Mutating a helical minibinder against a nucleoside 2-deoxyribosyltransferase

The binder covered a mostly helical surface of its target, a nucleoside 2-deoxyribosyltransferase from candidate-phyla bacteria. Aromatic and aliphatic side chains lined this surface, with charged residues around its edges. The 76-residue binder lay across it with two helices and the loop following the second.

Target sequence: MPTIAICSSADFYEQVNEIADQLTELGYTPIVPHTAKVMKESGDYEVSHYKTWFDNADNYNKKAELMTKHFKEIEKSDSILVVNEAKHGIPNYIGPNVLMEMAIAFYLGKPIYILNELPENSAFEEELKGFMPTVLGGQLEAIQ

Starting binder sequence: SEERSRRSRVFLAIAQLMVQFLVEELAELSGDPGKLTDEQKQALRAHFKVLEQFMKDHGFPDEDIDEFVQSMENLL

Predicted structure:
């Protein structure tokens, strides 16, 4: 079963968990971000309840550990899927963490799928286009 | 190869942008623009180490890794 690492802002993790179920039904093995799994198990999708790492250095070191874990998950996957929904009125949002994960996939030569259109007027527009992602138009069935 | 060299340059550019974003975000939280606490600096160095290790594991030239590390320390 092809493995797909999902990359997303935490703001979209409820959708990410739904998308993971849909990918499984389509015959893929999704790798879901750690915190998205925690949110699903707890039933609590309030992002501020999980973003305590700004409060002290110990939480920030835990973020670095999770980043390392996710980088290794991307390395082992066949492809990545970027989930880019609207955040605070910005459509197709991609933050710097997801941008870095796309750069890793690009460096490793792994296919990059993006659920929605590339964000317009992004400070990272040139880089995003350079990654040559496959735009799915909201349709997971377009993944090959 | 030319393609691998291009991918490495893209990776380094994005890594620098991500770290710059984190530095700016943490400096705003400190309440003193442009200033990071010693604890925030240590946390950022842990992040630099993750990126540095990725580059070492994937055969980036030592010169590029050293330049990245120096750039990141200059932000602190």
């Amino acid at each position: 079963m092809p493995t797909i690492a999902i990359c997303s802002s935490a703001d979209f993790y409820e959708q990410v968990n739904e998308i993971a179920d849909q990918l499984t039904e389509l015959g893929y093995t999704p790798i879901v971000p750690h915190t998205a799994k925690v949110m699903k198990e707890s039933g609590d999708y309030e992002v501020s309840h999980y973003k305590t790492w700004f409060d002290n250095a110990d939480n920030y070191n835990k973020k670095a550990e999770l980043m390392t874990k996710h980088f290794k998950e991307i390395e082992k996957s066949d492809s990545i899927l970027v989930v880019n929904e609207a955040k605070h009125g910005i459509p197709n949002y991609i933050g710097p963490n997801v941008l870095m994960e796309m750069a890793i996939a690009f460096y490793l030569g792994k296919p990059i799928y993006i659920l929605n259109e590339l964000p317009e007027n992004s400070a990272f527009e040139e880089e995003l286009k350079g990654f040559m992602p496959t735009v799915l138009g909201g349709q997971l069935e377009a993944i090959q | 190869s030319e393609e691998r060299s291009r991918r490495s340059r893209v990776f380094l550019a994005i890594a620098q942008l991500m770290v710059q974003f984190l530095v700016e975000e943490l400096a705003e939280l400190s309440g003193d623009p442009g200033k990071l606490t010693d604890e925030q600096k240590q946390a950022l160095r842990a992040h630099f180490k993750v990126l540095e290790q990725f580059m070492k594991d994937h055969g980036f030239p030592d010169e590029d890794i050293d330049e990245f590390v120096q750039s990141m320390e200059n932000l602190l």

All structures and outcomes here are computed predictions, with no measured affinities behind them. Each step altered the current lead, initially the starting binder, and was compared with it. Mutations are always in the binder, and target residues are labelled as such.

The first step was H47Q, in the second helix, where histidine rested against target K63 and M67. The mutation was predicted to boost binding, and this design became the current lead. Glutamine kept both neighbours, while binder F11 reached target A103 and binder M18 shifted from target P96 to N97. A flexible, neutral side chain may fit more easily beside lysine, though the contacts gave no clear explanation.

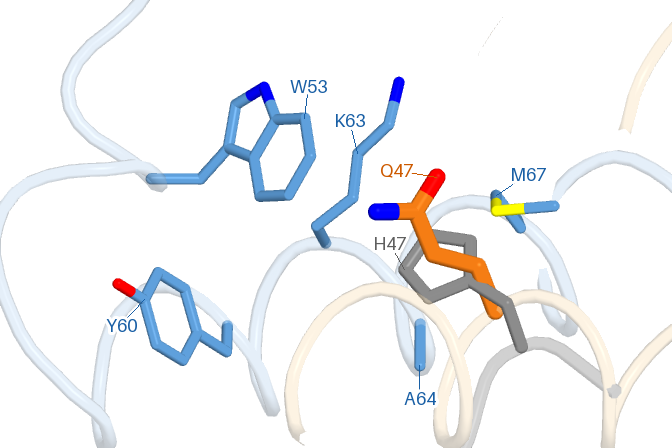
H47Q near target K63 and M67, with the old side chain gray, the new one orange and target residues blue. Dashes in these pictures mark polar contacts in a single prediction; the text goes by what most predictions agree on, which may be fewer bonds.

Next, L51R replaced a second-helix leucine that touched target F71 and M100. Affinity was expected to fall sharply, and the leucine stayed. The variant could not be placed on the target with confidence, so its contacts were unknown. Burying a charge between such nonpolar side chains was probably too costly.

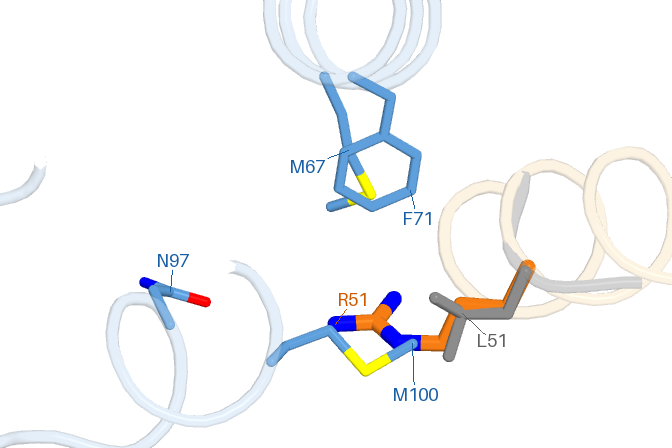
L51R with target M67, F71, N97 and M100.

In the binder's loop, F60Y added a hydroxyl to a ring lying against target Y107. This was predicted to diminish binding greatly and was discarded. The ring still met target Y107, but binder R4 lost that residue and binder F54 lost target L108. The hydroxyl may have unsettled the surrounding packing.

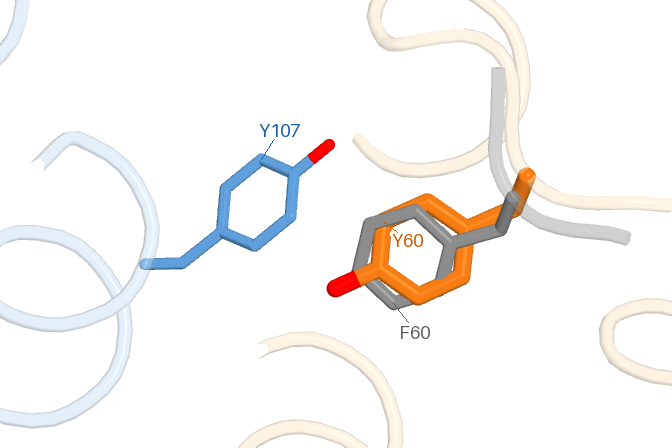
F60Y beside target Y107.

M18K changed a first-helix methionine in contact with target N97 and M100. Predicted binding was about the same, so the current lead stood. Lysine hydrogen-bonded to target N97 and still touched M100, plausibly because its hydrocarbon stem could stand in for methionine.

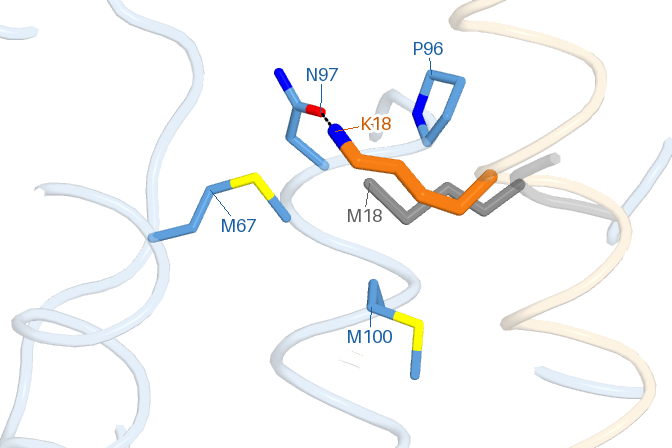
M18K with target P96, N97 and M100.

The following step, E39Y, involved a second-helix glutamate next to target Y60. It was expected to leave affinity essentially unchanged and was not kept. Tyrosine hydrogen-bonded to the backbone of target W53, N56 and A57 and also touched target F54 and Y60, while binder L29 lost target F54. Hydrogen bonds at an exposed edge may merely replace those made with water.

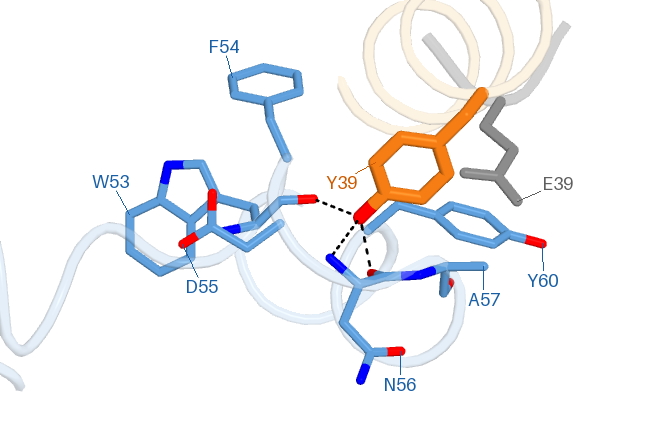
E39Y with target W53, F54, N56, A57 and Y60.

M18A shortened the methionine that lay against target N97 and M100. The change was expected to enhance affinity and joined the current lead. Alanine nestled against target P96, L99 and M100. Binder L22 reached target P96, binder F11 traded target M100 for Y107, and binder R7 moved its hydrogen bond from the backbone of target F106 to that of Y107. Removing bulk that lysine had preserved perhaps let the first helix settle better.

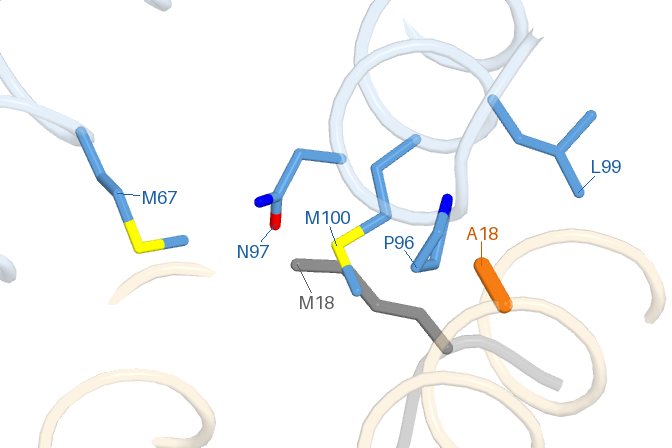
M18A with target P96, L99 and M100.

One position earlier, L17V trimmed a leucine touching target F124 and E127. No real change in binding was predicted, and the mutation was set aside. Valine retained only target F124, suggesting that the contact with the glutamate mattered little.

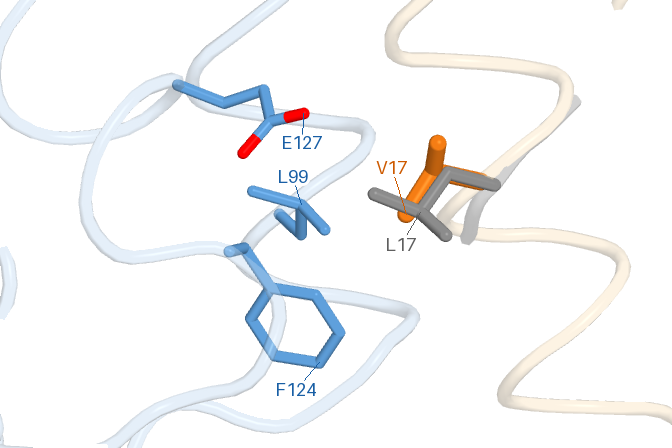
L17V near target F124 and E127.

F60Y was then tried on the updated lead, where the loop phenylalanine still touched target Y107. It was predicted to diminish binding, and phenylalanine remained. Tyrosine kept the contact and binder S8 gained one with the same residue, so lost packing could not explain this result. Both attempts were consistent with a site that poorly accommodates a hydroxyl.

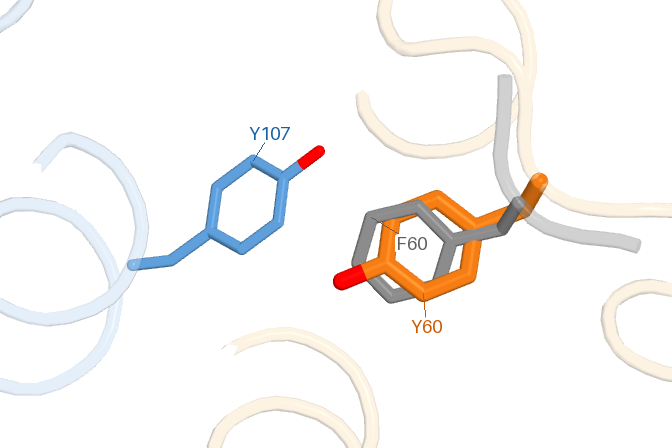
F60Y and target Y107 in the design carrying H47Q/M18A.

V50S/H58F altered the second helix in two places. Valine had sat among target A64, M67, T68 and F71, while histidine touched target Y107 and hydrogen-bonded to target E75. Together they were expected to reduce affinity substantially, and neither was kept. Serine only grazed target A64 and T68. Phenylalanine met target E75 and L108 and preserved a hydrogen bond from its backbone to target Y107, but could not replace the one to E75. Either loss could have contributed.

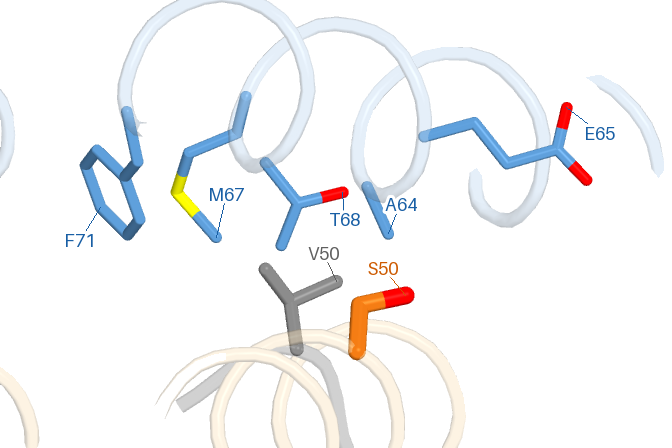
V50S with target A64, M67, T68 and F71.

With E39M, the glutamate being replaced only brushed target F54 and Y60. Expected affinity hardly moved, leaving the current lead in place. Methionine touched target D55 and Y60, and its backbone hydrogen-bonded to the latter. As with tyrosine, extra contact at this edge seemed to add little.

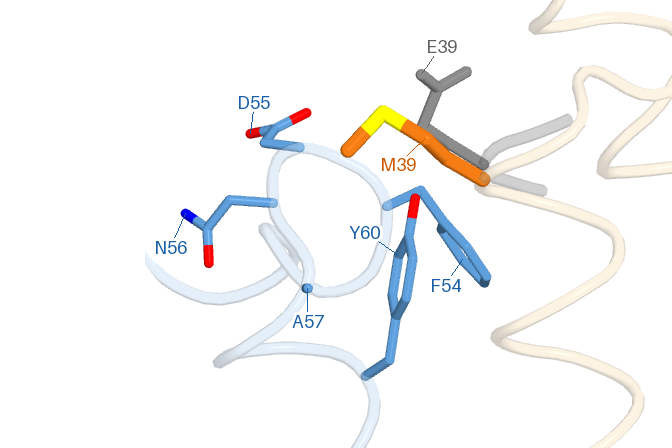
E39M with target F54, D55 and Y60.

V50N came next, changing only the valine cradled by target A64, M67, T68 and F71. A large drop in binding was predicted, so valine was retained. Asparagine hydrogen-bonded to target T68 and the backbone of A64, but the nonpolar packing vanished, and binder Q47 lost target K63. Hydrogen bonds apparently could not compensate, which suggested that serine had also contributed to the earlier decline.

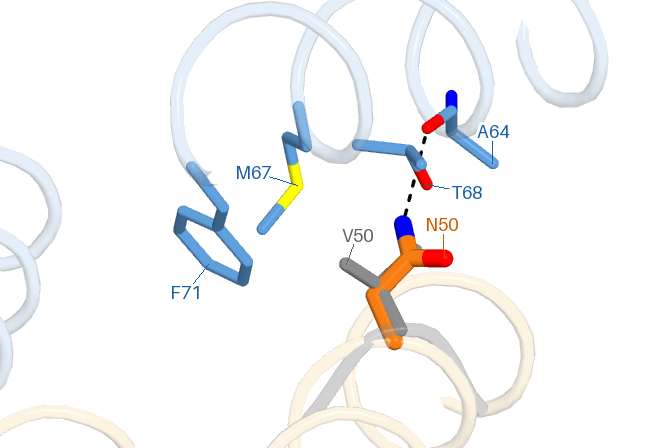
V50N with target A64, M67, T68 and F71.

A18P put proline in place of the alanine facing target P96, L99 and M100. This was expected to reduce affinity and was dropped. Proline made no lasting target contact, and binder R4 and R7 lost their hydrogen bonds to target Y107. Lacking a backbone amide hydrogen, proline may have distorted the middle of the helix in a way alanine, methionine and lysine did not.

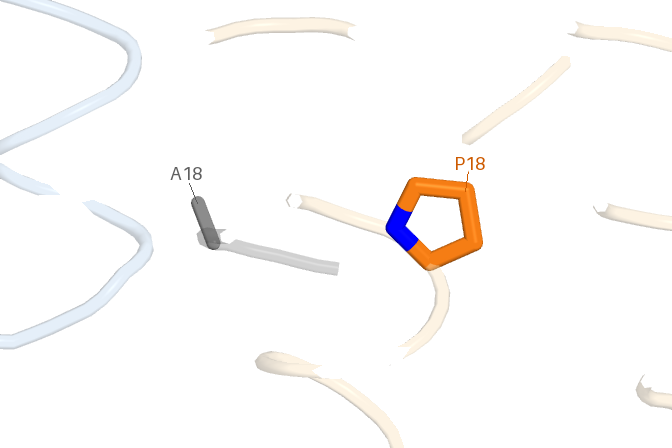
A18P, with the old binder laid onto the new pose and no target residue close enough to draw.

In the second helix, A46L enlarged an alanine that skimmed target Y60 and A64. Binding was predicted to hold steady, and the current lead did not change. Leucine reached target Y60 and N61, and binder L29 regained target F54. There appeared to be room here, but little reward for filling it.

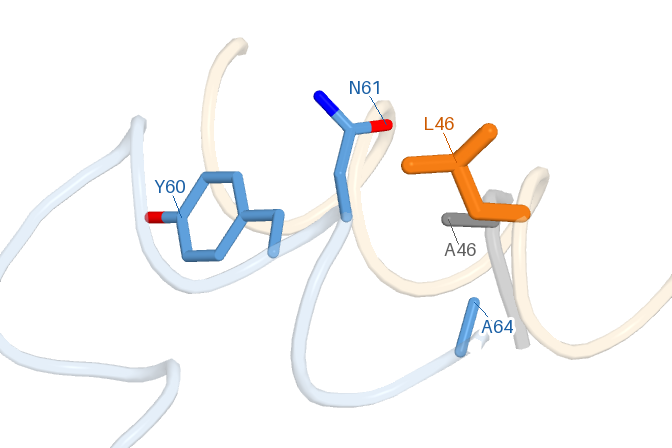
A46L with target Y60, N61 and A64.

A15M/L17V paired two first-helix mutations. The alanine had no consistent target contact, while the leucine touched target F124 and E127. The pair was predicted to boost binding and was carried forward. Methionine extended to target M100 and I104, valine held target F124, and binder L22 gained target M100. Since L17V alone had been neutral on the same lead, the likely source was methionine covering a nonpolar patch beyond alanine's reach.

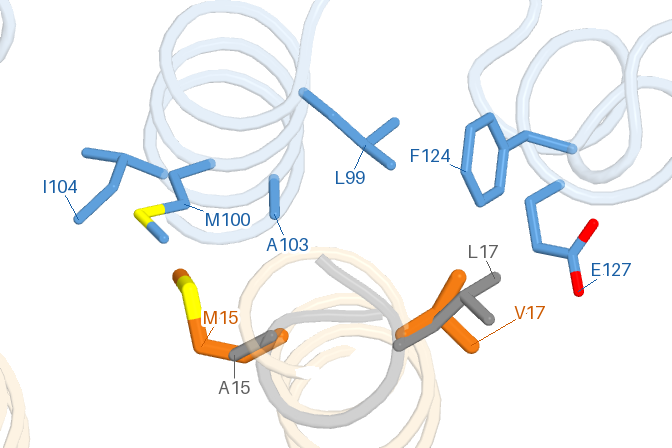
A15M/L17V with target M100, I104, F124 and E127.

E39A cut back the glutamate that lightly met target F54 and Y60. Affinity was expected to stay level, and the mutation was not adopted. Alanine touched target Y60. With large, small and charged residues all faring alike, this position seemed largely indifferent to its side chain.

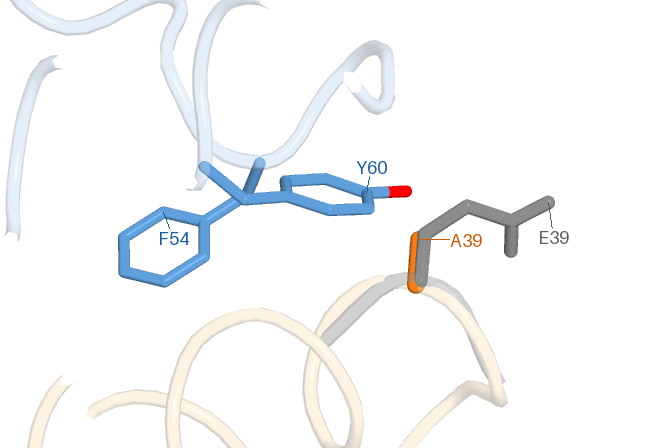
E39A with target F54 and Y60.

R7G/E25P/L51Q spanned both helices. Arginine had lain against target F106 and Y107, hydrogen-bonding to the latter's backbone; glutamate had touched target P96 and hydrogen-bonded to Y93; leucine had contacted target F71. The combination was predicted to diminish binding severely and was rejected. Glycine scarcely reached target Y107, proline held no stable contact, and glutamine only grazed target M67, F71 and M100. Weakened helices and lost packing were both plausible causes, and no single mutation could be blamed.

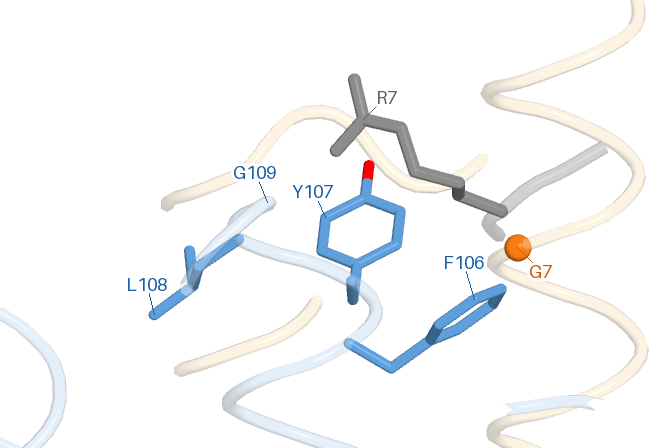
R7G near target F106, Y107 and L108.

S8V/V10P/L26W changed the first helix, where serine brushed target Y107, valine touched target F106 and leucine met target W53. The set was expected to enhance affinity and became the current lead. The new valine and proline kept their predecessors' contacts, while tryptophan spanned target W53 and F54. Binder R4, I14 and F21 gained target L108, L128 and Y93, respectively, although binder H58 lost its hydrogen bond to target E75. Broader aromatic packing may have helped, but none of these mutations was tested alone.

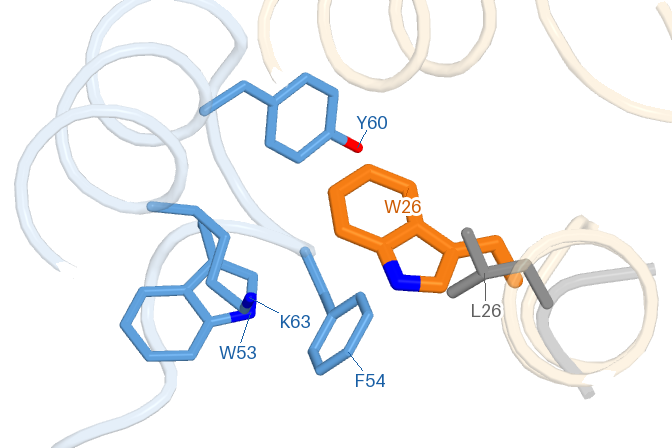
L26W with target W53, F54 and Y60.

That design, S8V/V10P/A15M/L17V/M18A/L26W/H47Q, was the best overall. Its interface was modelled with confidence, and it was predicted to bind far better than the starting binder.

Final binder sequence: SEERSRRVRPFLAIMQVAVQFLVEEWAELSGDPGKLTDEQKQALRAQFKVLEQFMKDHGFPDEDIDEFVQSMENLL

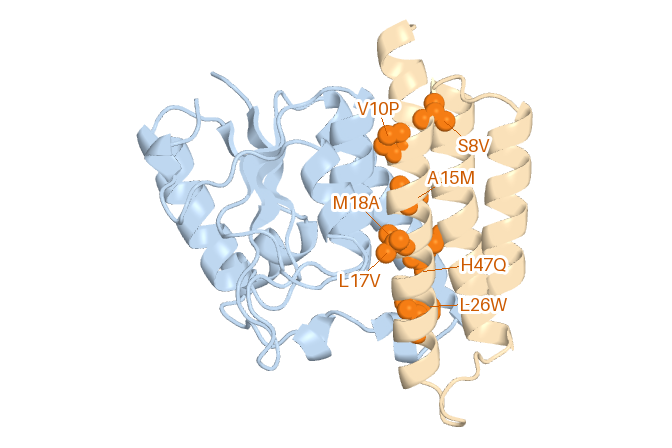
The final complex, with the target pale blue, the binder pale orange and side chains that differ from the start as orange spheres.

Against this target, the predictions favor a largely nonpolar interface. On the first helix, they favor methionine at 15 against target M100 and I104, and alanine at 18 beside target L99 and M100. On the second, they favor valine at 50 and leucine at 51 around target F71, with glutamine at 47 beside target K63 and M67. Phenylalanine is preferred at 60, against target Y107. Binder F11, I14 and F54 also carried the modelled interface but were never varied, while R7 and W26 were assessed only in combinations.

Positions 17, 39 and 46 tolerated the substitutions tried, with no predicted gain from those alone. The predictions argue against polar residues at 50, arginine at 51, tyrosine at 60 and proline at 18, although proline at 10 was accommodated. Overall, they favor closely fitted nonpolar side chains over added hydrogen bonds.